Designing an antibody Fv against ribonuclease VapC

How does an antibody grip a largely helical surface where tryptophans and methionines lie among acidic side chains? Greasy groups favor burial, while charges need water or a polar partner. This is the problem posed by our target, ribonuclease VapC from Hyphomicrobiales. Every structure and binding outcome here is computed, and none is measured.

Target: MTVPRVYLDTNVFITAMEQTGARSDHAWWVLSSLEAGEFAGVTSELTLSEVLVKPLERGADAVVEAYQGMIAPSVGFDVLPVDRAVLVAAARLRAGRASLKLPDAIHVATAQLGGCGFFVSADERIAVPTGMARLPLSPFTVDDIVNPK

Starting Fv: VH: DVQLQESGPSLVKPSQTLSLTCSVTGDSDTDSIRSWIRKFPGNRLEYMGYVGPGGHTYYNPSLKSRISITRDTSKNQYYLDLNSVTTEDTATYYCANFSLSYWGQGTLVTVSA VL: DIVLTQSPATLSVTPGNSVSLSCRASQSVRVRLHWYQQKSHESPRLLIKFGLVLESGIPSRFSGSGSGTDFTLSINSVETEDFGMYFCQQPLNLPFTFGGGTKLEIK

Folding the sequences together gives this model.
């Protein structure tokens, strides 16, 4: 009945937009499935800040506009603020994991407080809390979301 | 390099099932989402649907229960079945990757008595 | 479904001149549009992603612009290899949809 809530890390958007080949297709499949309502998507306002750095360095205004459109809240897609509760949760995550960097901790904390059951990222090293499943960008990512086993 | 090649009959009679094969070389079938697209006389393009590597499918609602897209991982092949065809299904049929950045050469299928 | 309306249907141009092709969407497309070229007896070739980003190997004389519902493909100084069909495509909302095409032909 309810669709799963899925957190999308920054590299999902970069992979879809800026890479080619199979990995880009896998990322784009995740985004198209989100648009179709197969799951509820969540990301952070931090994601917007992270995707814009490279295009801004290059003066690629068109790419900046494309990212701002891609990472805009819509029905079934939440872009959550980096507020005090998120920052406190991120600090708790880092206190428990010496190697977790602050941007990753903010993403994981946002996913946790956002009620996400899945965390999709190309970075396999990101640790997620108990009760959340980290999924890579793979040929099976959408299947694992919609038909969990 | 990935190569996509459509194959199947060039002539199908009304009410029959149109069946096409997409053969893929140069890449692993298990890693790919494959789409079917058709171009009608008059240059109208229609996205038909896809199949993912785990078997997840999407079908254009315009085709409803007439369409089936399947795969055979061991043969590196994808299949399109379109049931109960009419002359309005005459088109050039293409397979492609999900993002539609790689297309096969296309195969013309004529539906005629 | 998002309907894409391309205009003009046919555009005649002398090589060396510049042209613009229009695509209008029935509703806003937040990731914009893709543009494809298709020459006779060939499959479609992706030119521009998201209305703005040239695909690898596409000459810089091709460019895209627009947002919301109105999008434009521009070709500066058309070359003889540029003649053929051009299609816009919305790439995010299933089913993906295409415009009716613009035929670019020699004047």
């Amino acid at each position: 009945m309810t669709v799963p809530r899925v957190y999308l890390d920054t590299n999902v958007f970069i992979t879809a937009m800026e890479q080619t080949g199979a990995r880009s297709d896998h990322a784009w499949w995740v985004l198209s499935s989100l648009e179709a309502g197969e799951f509820a998507g969540v990301t952070s306002e931090l994601t917007l800040s992270e995707v814009l750095v490279k295009p801004l360095e290059r003066g690629a205004d068109a790419v900046v506009e494309a990212y701002q459109g891609m990472i805009a809240p819509s029905v079934g897609f939440d872009v959550l603020p980096v507020d005090r509760a998120v920052l406190v949760a991120a600090a708790r995550l880092r206190a428990g994991r010496a190697s977790l960097k602050l941007p990753d901790a903010i993403h994981v904390a946002t996913a946790q407080l956002g009620g996400c059951g899945f965390f999709v990222s190309a970075d396999e090293r990101i640790a997620v809390p108990t009760g959340m499943a980290r999924l890579p960008l793979s040929p099976f990512t959408v299947d694992d979301i919609v038909n969990p086993k | 390099d990935v190569q996509l090649q459509e194959s199947g009959p060039s002539l199908v009679k009304p009410s029959q099932t149109l069946s096409l094969t997409c053969s893929v070389t140069g890449d692993s079938d298990t890693d790919s989402i494959r789409s079917w697209i058709r171009k009608f006389p008059g240059n109208r393009l229609e996205y038909m649907g896809y199949v993912g590597p785990g078997g997840h499918t999407y079908y254009n609602p315009s085709l409803k229960s007439r369409i089936s897209i399947t795969r055979d991982t061991s043969k590196n092949q994808y299949y399109l079945d379109l049931n109960s065809v009419t002359t309005e299904d005459t088109a050039t049929y293409y397979c492609a990757n999900f993002s539609l950045s790689y297309w096969g050469q296309g195969t013309l299928v004529t539906v005629s008595a | 479904d998002i309907v894409l309306t391309q205009s003009p249907a046919t555009l005649s141009v002398t090589p060396g001149n510049s042209v613009s092709l229009s695509c209008r969407a029935s509703q806003s497309v937040r990731v914009r549009l893709h543009w494809y070229q298709q020459k006779s007896h060939e499959s479609p070739r992706l030119l521009i992603k998201f209305g703005l980003v040239l695909e690898s190997g596409i000459p810089s004389r091709f460019s895209g612009s627009g947002s919301g519902t109105d999008f434009t493909l521009s070709i500066n100084s058309v070359e003889t290899e540029d003649f053929g069909m051009y299609f816009c495509q919305q790439p995010l909302n299933l089913p993906f949809t295409f415009g009716g095409g613009t035929k670019l032909e020699i004047k």

HC and LC mark the binder's heavy and light chains, each numbered sequentially. Each mutant is built on and compared with the reference, the best design so far.

1. Problem: HC Asp31 hydrogen-bonds through its backbone to target His26 and touches Pro139. HC Phe98 lies against target Asp25, Trp28, Trp29 and Ser32, and LC Leu92 against target Trp28, Leu31 and Glu35. Does HC p.Asp31Tyr + HC p.Phe98Val + LC p.Leu92Tyr hold the target more tightly? Solution: Seemingly not; its predicted grip loosens greatly. HC Tyr31 reaches target Phe140 but loses the His26 bond. HC Val98 keeps only the tryptophans, dropping a backbone bond to target Asp25, and LC Tyr92 keeps only target Glu35. Any of these losses could contribute.

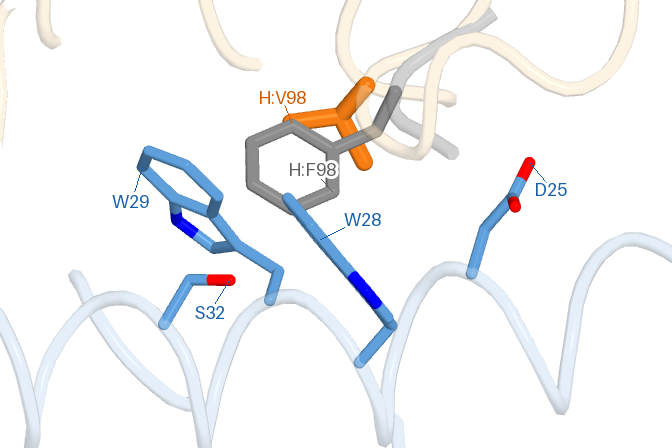
HC p.Phe98Val beside target Asp25, Trp28, Trp29 and Ser32, with the old side chain gray, the new one orange and target residues blue. These views use one predicted model apiece and draw its polar contacts as dashes; the text follows the consensus of the predictions, so the two can differ.

2. Problem: Does LC p.Leu92Tyr alone, replacing the CDR-L3 leucine against target Trp28, Leu31 and Glu35, weaken or strengthen the grip? Solution: It weakens it, by prediction. The tyrosine touches only target Glu35, and LC Arg30 loses its salt bridge to that residue. The larger ring probably fits this partly greasy spot less well.

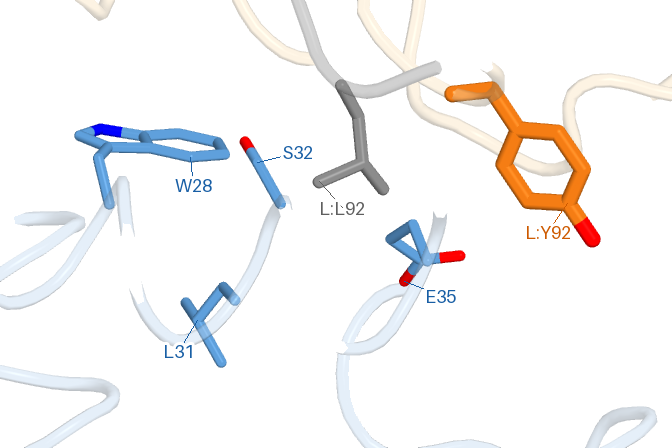
LC p.Leu92Tyr with target Trp28, Leu31 and Glu35.

3. Problem: HC Gly54 bonds through its backbone to target Asp143. In CDR-H3, HC Asn97 and Phe98 both bond to target Asp25, and the ring meets the tryptophans. How does binding shift, if at all, with HC p.Gly54Lys + HC p.Asn97Val + HC p.Phe98Ala? Solution: Predicted binding shifts sharply downward. No reliable arrangement of the complex emerges, so new contacts cannot be read. Removing a polar partner and a ring together may undermine CDR-H3, though the lysine could also be responsible.

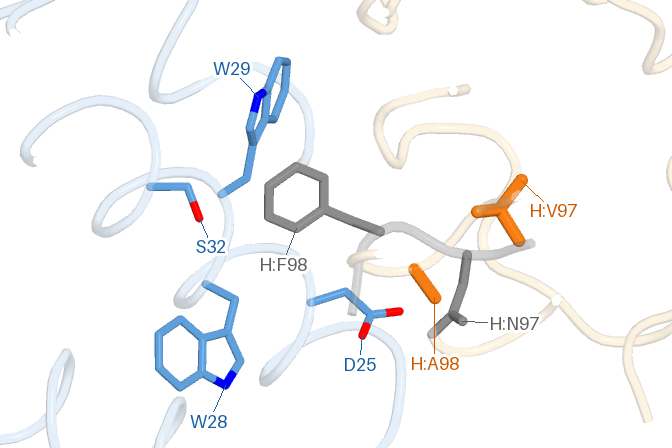
HC p.Asn97Val and HC p.Phe98Ala with target Asp25, Trp28 and Trp29.

4. Problem: LC Arg30, in CDR-L1, forms a salt bridge with target Glu35 and bonds to the Met70 backbone. Does LC p.Arg30Asp leave binding better or worse? Solution: Worse, as modelled. The aspartate finds no lasting contact, although LC Arg32 takes over the bridge. A short, negative side chain presumably cannot serve a site offering a carboxylate and backbone oxygens.

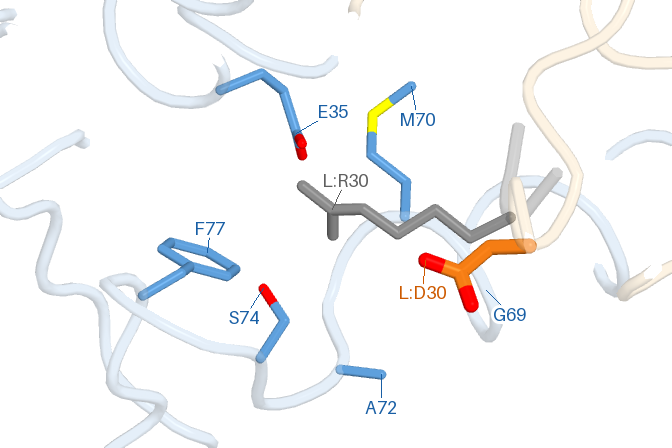
LC p.Arg30Asp with target Glu35 and Met70.

5. Problem: HC Tyr50 packs against and bonds to target Trp29, HC Gly55 grazes target Asp143, and HC Phe98 spans target Asp25 to Ser32. How does HC p.Tyr50His + HC p.Gly55Leu + HC p.Phe98Leu fare? Solution: It is predicted to fare far worse. HC His50 touches target Trp29 without the bond, and HC Leu55 finds no steady partner. HC Leu98 loses target Trp28, Ser32 and the backbone bond to Asp25. Being hydrophobic may not be enough at HC 98, but the substitutions cannot be separated.

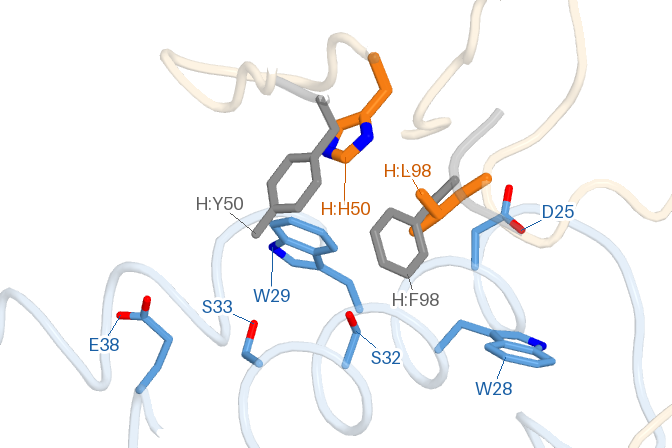
HC p.Tyr50His and HC p.Phe98Leu with target Asp25, Trp28 and Trp29.

6. Problem: HC Ser32, in CDR-H1, has no steady target contact, while LC Pro91 rests on target Trp28 and bonds to it through the backbone. Is HC p.Ser32Phe + LC p.Pro91Gly an upgrade? Solution: Yes, a predicted upgrade, and it becomes the reference. HC Phe32 covers target Gly21 and Ala22, whose small size lets a ring approach, while LC Gly91 lets go of target Trp28. The added packing is a plausible cause, though glycine may also relax CDR-L3.

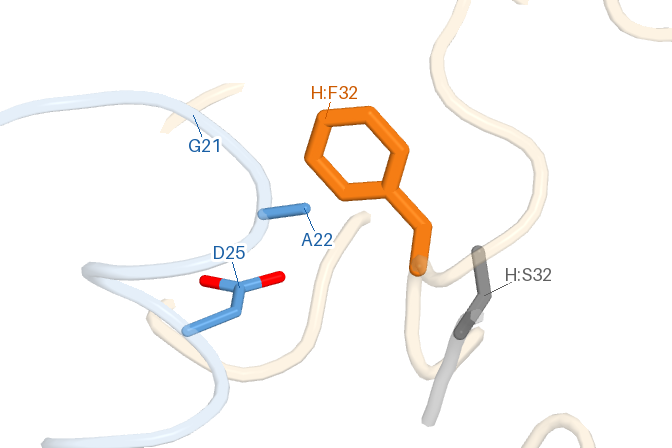
HC p.Ser32Phe with target Gly21, Ala22 and Asp25.

7. Problem: HC Gly52, in CDR-H2, makes no lasting contact with the target. Does HC p.Gly52Leu hold on more tightly? Solution: Seemingly yes; the computed grip tightens, and this mutant is the new reference. The leucine packs against target Trp29 and Pro139, probably filling nonpolar space that glycine leaves empty. Here the gain follows from a single substitution.

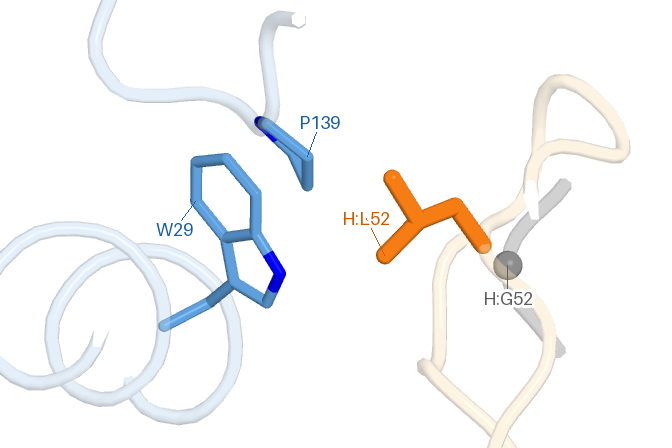
HC p.Gly52Leu with target Trp29 and Pro139.

8. Problem: HC His56 leans on target Thr141, and HC Ser99 bonds to target Asp25 and touches Trp28. Does HC p.His56Gly + HC p.Ser99Thr weaken or strengthen the grip? Solution: The prediction is that it weakens it. Threonine preserves the serine's contacts, whereas glycine makes none, and LC Arg30 slips from target Ala72 and Ser74. Losing the histidine, or loosening its loop, is the likelier cause, though neither substitution is tested alone.

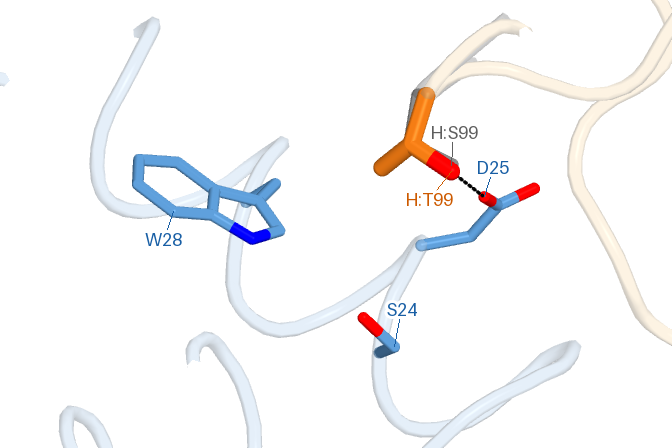
HC p.Ser99Thr with target Ser24, Asp25 and Trp28.

9. Problem: HC Tyr50 still bonds to target Trp29, and LC Leu92 now rests only on target Glu35. How does binding shift with HC p.Tyr50Met + LC p.Leu92Thr? Solution: It shifts far downward in the model. Methionine touches target Trp29 without a hydrogen bond, threonine scarcely reaches target Glu35, and HC Ile33 and Leu52 both leave target Pro139. Poorer packing across both chains may explain the drop.

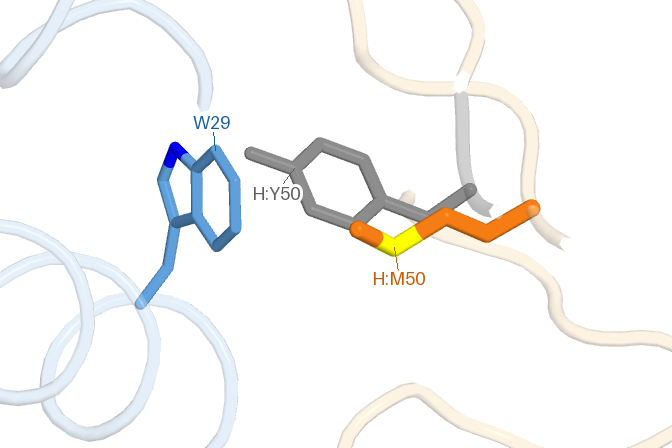
HC p.Tyr50Met with target Trp29.

10. Problem: HC Gly54 and LC Gly51 have no steady target contacts at this point, while LC Arg32 touches target Leu31 and bonds to its backbone. Does HC p.Gly54Asp + LC p.Arg32Phe + LC p.Gly51Ala leave binding better or worse? Solution: Better, by prediction, and all are carried into the reference. HC Asp54 forms a salt bridge with target Lys149, despite sitting near the like charges of Asp143 and Asp144. LC Phe32 packs against target Leu31, LC Ala51 stays out of contact, and LC Gly91 and Phe96 now engage target Ser32. The bridge and a better-matched nonpolar contact may both help.

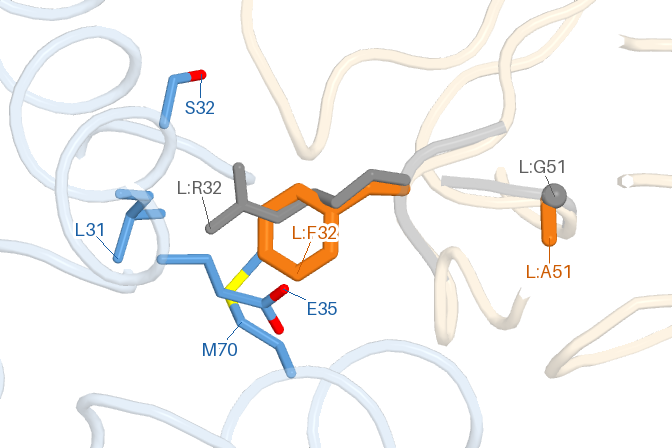
LC p.Arg32Phe and LC p.Gly51Ala with target Leu31, Ser32, Glu35 and Met70.

11. Problem: HC Tyr50 retains its hold on target Trp29, and HC Tyr102 just brushes target Thr20. How does HC p.Tyr50Arg + HC p.Tyr102Phe fare? Solution: About equally in the prediction, so the reference stays. HC Arg50 hardly meets target Trp29, and HC Phe102 has no steady contact. The tyrosine's bond thus appears dispensable here, and its loss is a doubtful explanation for mutants 5 and 9.

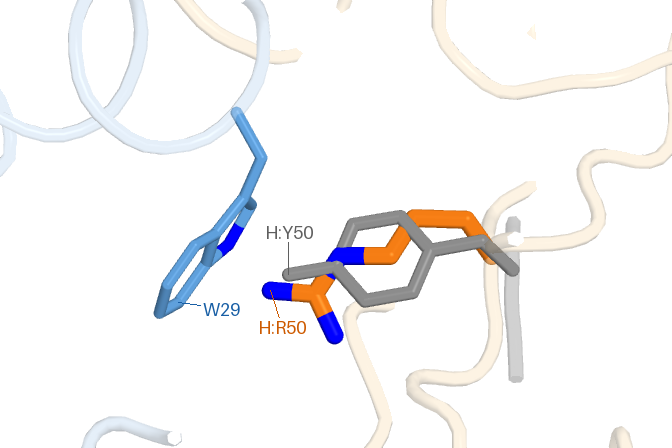
HC p.Tyr50Arg with target Trp29.

12. Problem: HC Ile33 packs against target His26, Trp29 and Phe140. LC Val31 covers target Gly69 and Met70, and LC Phe50 covers target Met17, Trp28 and Met70. Is HC p.Ile33Leu + LC p.Val31Gln + LC p.Phe50Lys an upgrade? Solution: No, a large predicted downgrade. HC Leu33 keeps only target Trp29, both new LC residues lose target Met70, and HC Asp31 loses its hydrogen bonds. Polar groups on a greasy patch and altered branching at HC 33 are both plausible costs.

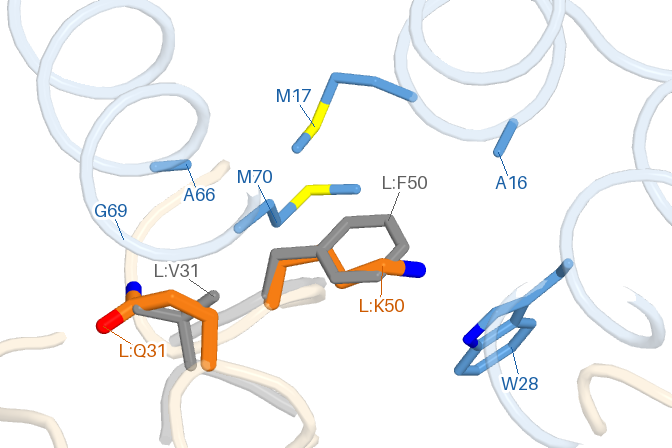
LC p.Val31Gln and LC p.Phe50Lys with target Met17, Trp28, Gly69 and Met70.

13. Problem: HC Phe98 and Ser99 both bond to target Asp25 and touch Trp28, while HC Tyr102 skims target Thr20. Does HC p.Phe98Asn + HC p.Ser99Lys + HC p.Tyr102Ser hold on more tightly? Solution: Seemingly not; the predicted grip stays similar, and the reference stands. HC Asn98 packs only against target Trp29 but keeps the backbone bond to Asp25 and adds another to that residue. HC Lys99 bonds to target Gln19 and Ser24, while HC Ser102 makes no steady contact. New polar contacts may offset the missing ring.

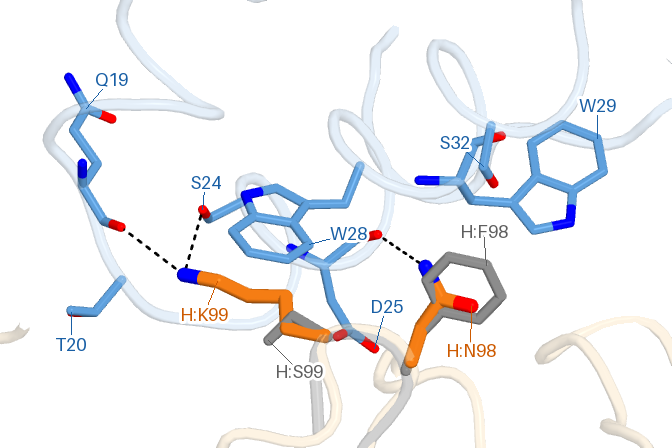
HC p.Phe98Asn and HC p.Ser99Lys with target Gln19, Ser24, Asp25 and Trp29.

14. Problem: In CDR-L2, LC Phe50 lies against target Met17, Trp28 and Met70, and LC Leu52 against target Ala62, Glu65 and Ala66. Does LC p.Phe50Leu + LC p.Leu52Ile weaken or strengthen the grip? Solution: It is expected to weaken it. LC Leu50 keeps the ring's partners and takes target Ala66 from LC Ile52, but LC Val31 and Phe32 lose target Met70 and Leu31 respectively. Side-chain shape probably matters, although the contacts do not settle why.

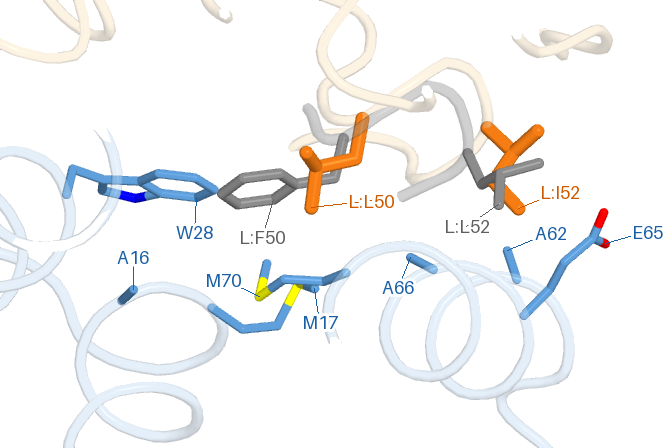
LC p.Phe50Leu and LC p.Leu52Ile with target Met17, Trp28, Ala62, Ala66 and Met70.

The best design is mutant 10, predicted to bind far better than the start, with a confidently modelled interface. It carries HC p.Ser32Phe + HC p.Gly52Leu + HC p.Gly54Asp + LC p.Arg32Phe + LC p.Gly51Ala + LC p.Pro91Gly.

Final Fv: VH: DVQLQESGPSLVKPSQTLSLTCSVTGDSDTDFIRSWIRKFPGNRLEYMGYVLPDGHTYYNPSLKSRISITRDTSKNQYYLDLNSVTTEDTATYYCANFSLSYWGQGTLVTVSA VL: DIVLTQSPATLSVTPGNSVSLSCRASQSVRVFLHWYQQKSHESPRLLIKFALVLESGIPSRFSGSGSGTDFTLSINSVETEDFGMYFCQQGLNLPFTFGGGTKLEIK

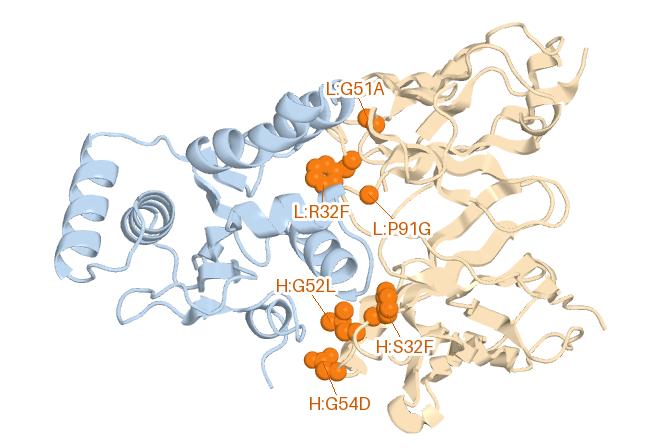
The final complex, with the target pale blue, the binder pale orange and side chains that differ from the start as orange spheres.

What does this target want? The predictions favor a core over target Asp25, Trp28 and Trp29, with hydrogen bonds from HC 97 to 99 and nonpolar cover from HC Ile33 and Phe98. The ring at HC 98 appears replaceable in a loop that supplies extra polar contacts, and HC 50 and 102 tolerate some change.

Around that core, they favor a ring at HC 32 over target Gly21 and Ala22, and leucine at HC 52, which ends up against target Phe140 and Asp143. LC Val31, Phe32, Phe50 and Leu52 supply shaped nonpolar cover from target Met17 and Leu31 to Ala66 and Met70. At the edges, LC Arg30 donates hydrogen bonds to the target backbone around Met70, and HC Asp54 pairs with target Lys149. Among the adopted substitutions, only HC Leu52 is tested alone.

The predictions argue against an acid at LC 30 and tyrosine at LC 92. Less directly, they discourage polar side chains facing target Met70, glycine at HC 56, and smaller aliphatic residues at HC 98, whose modelled complexes lose the backbone bond to target Asp25.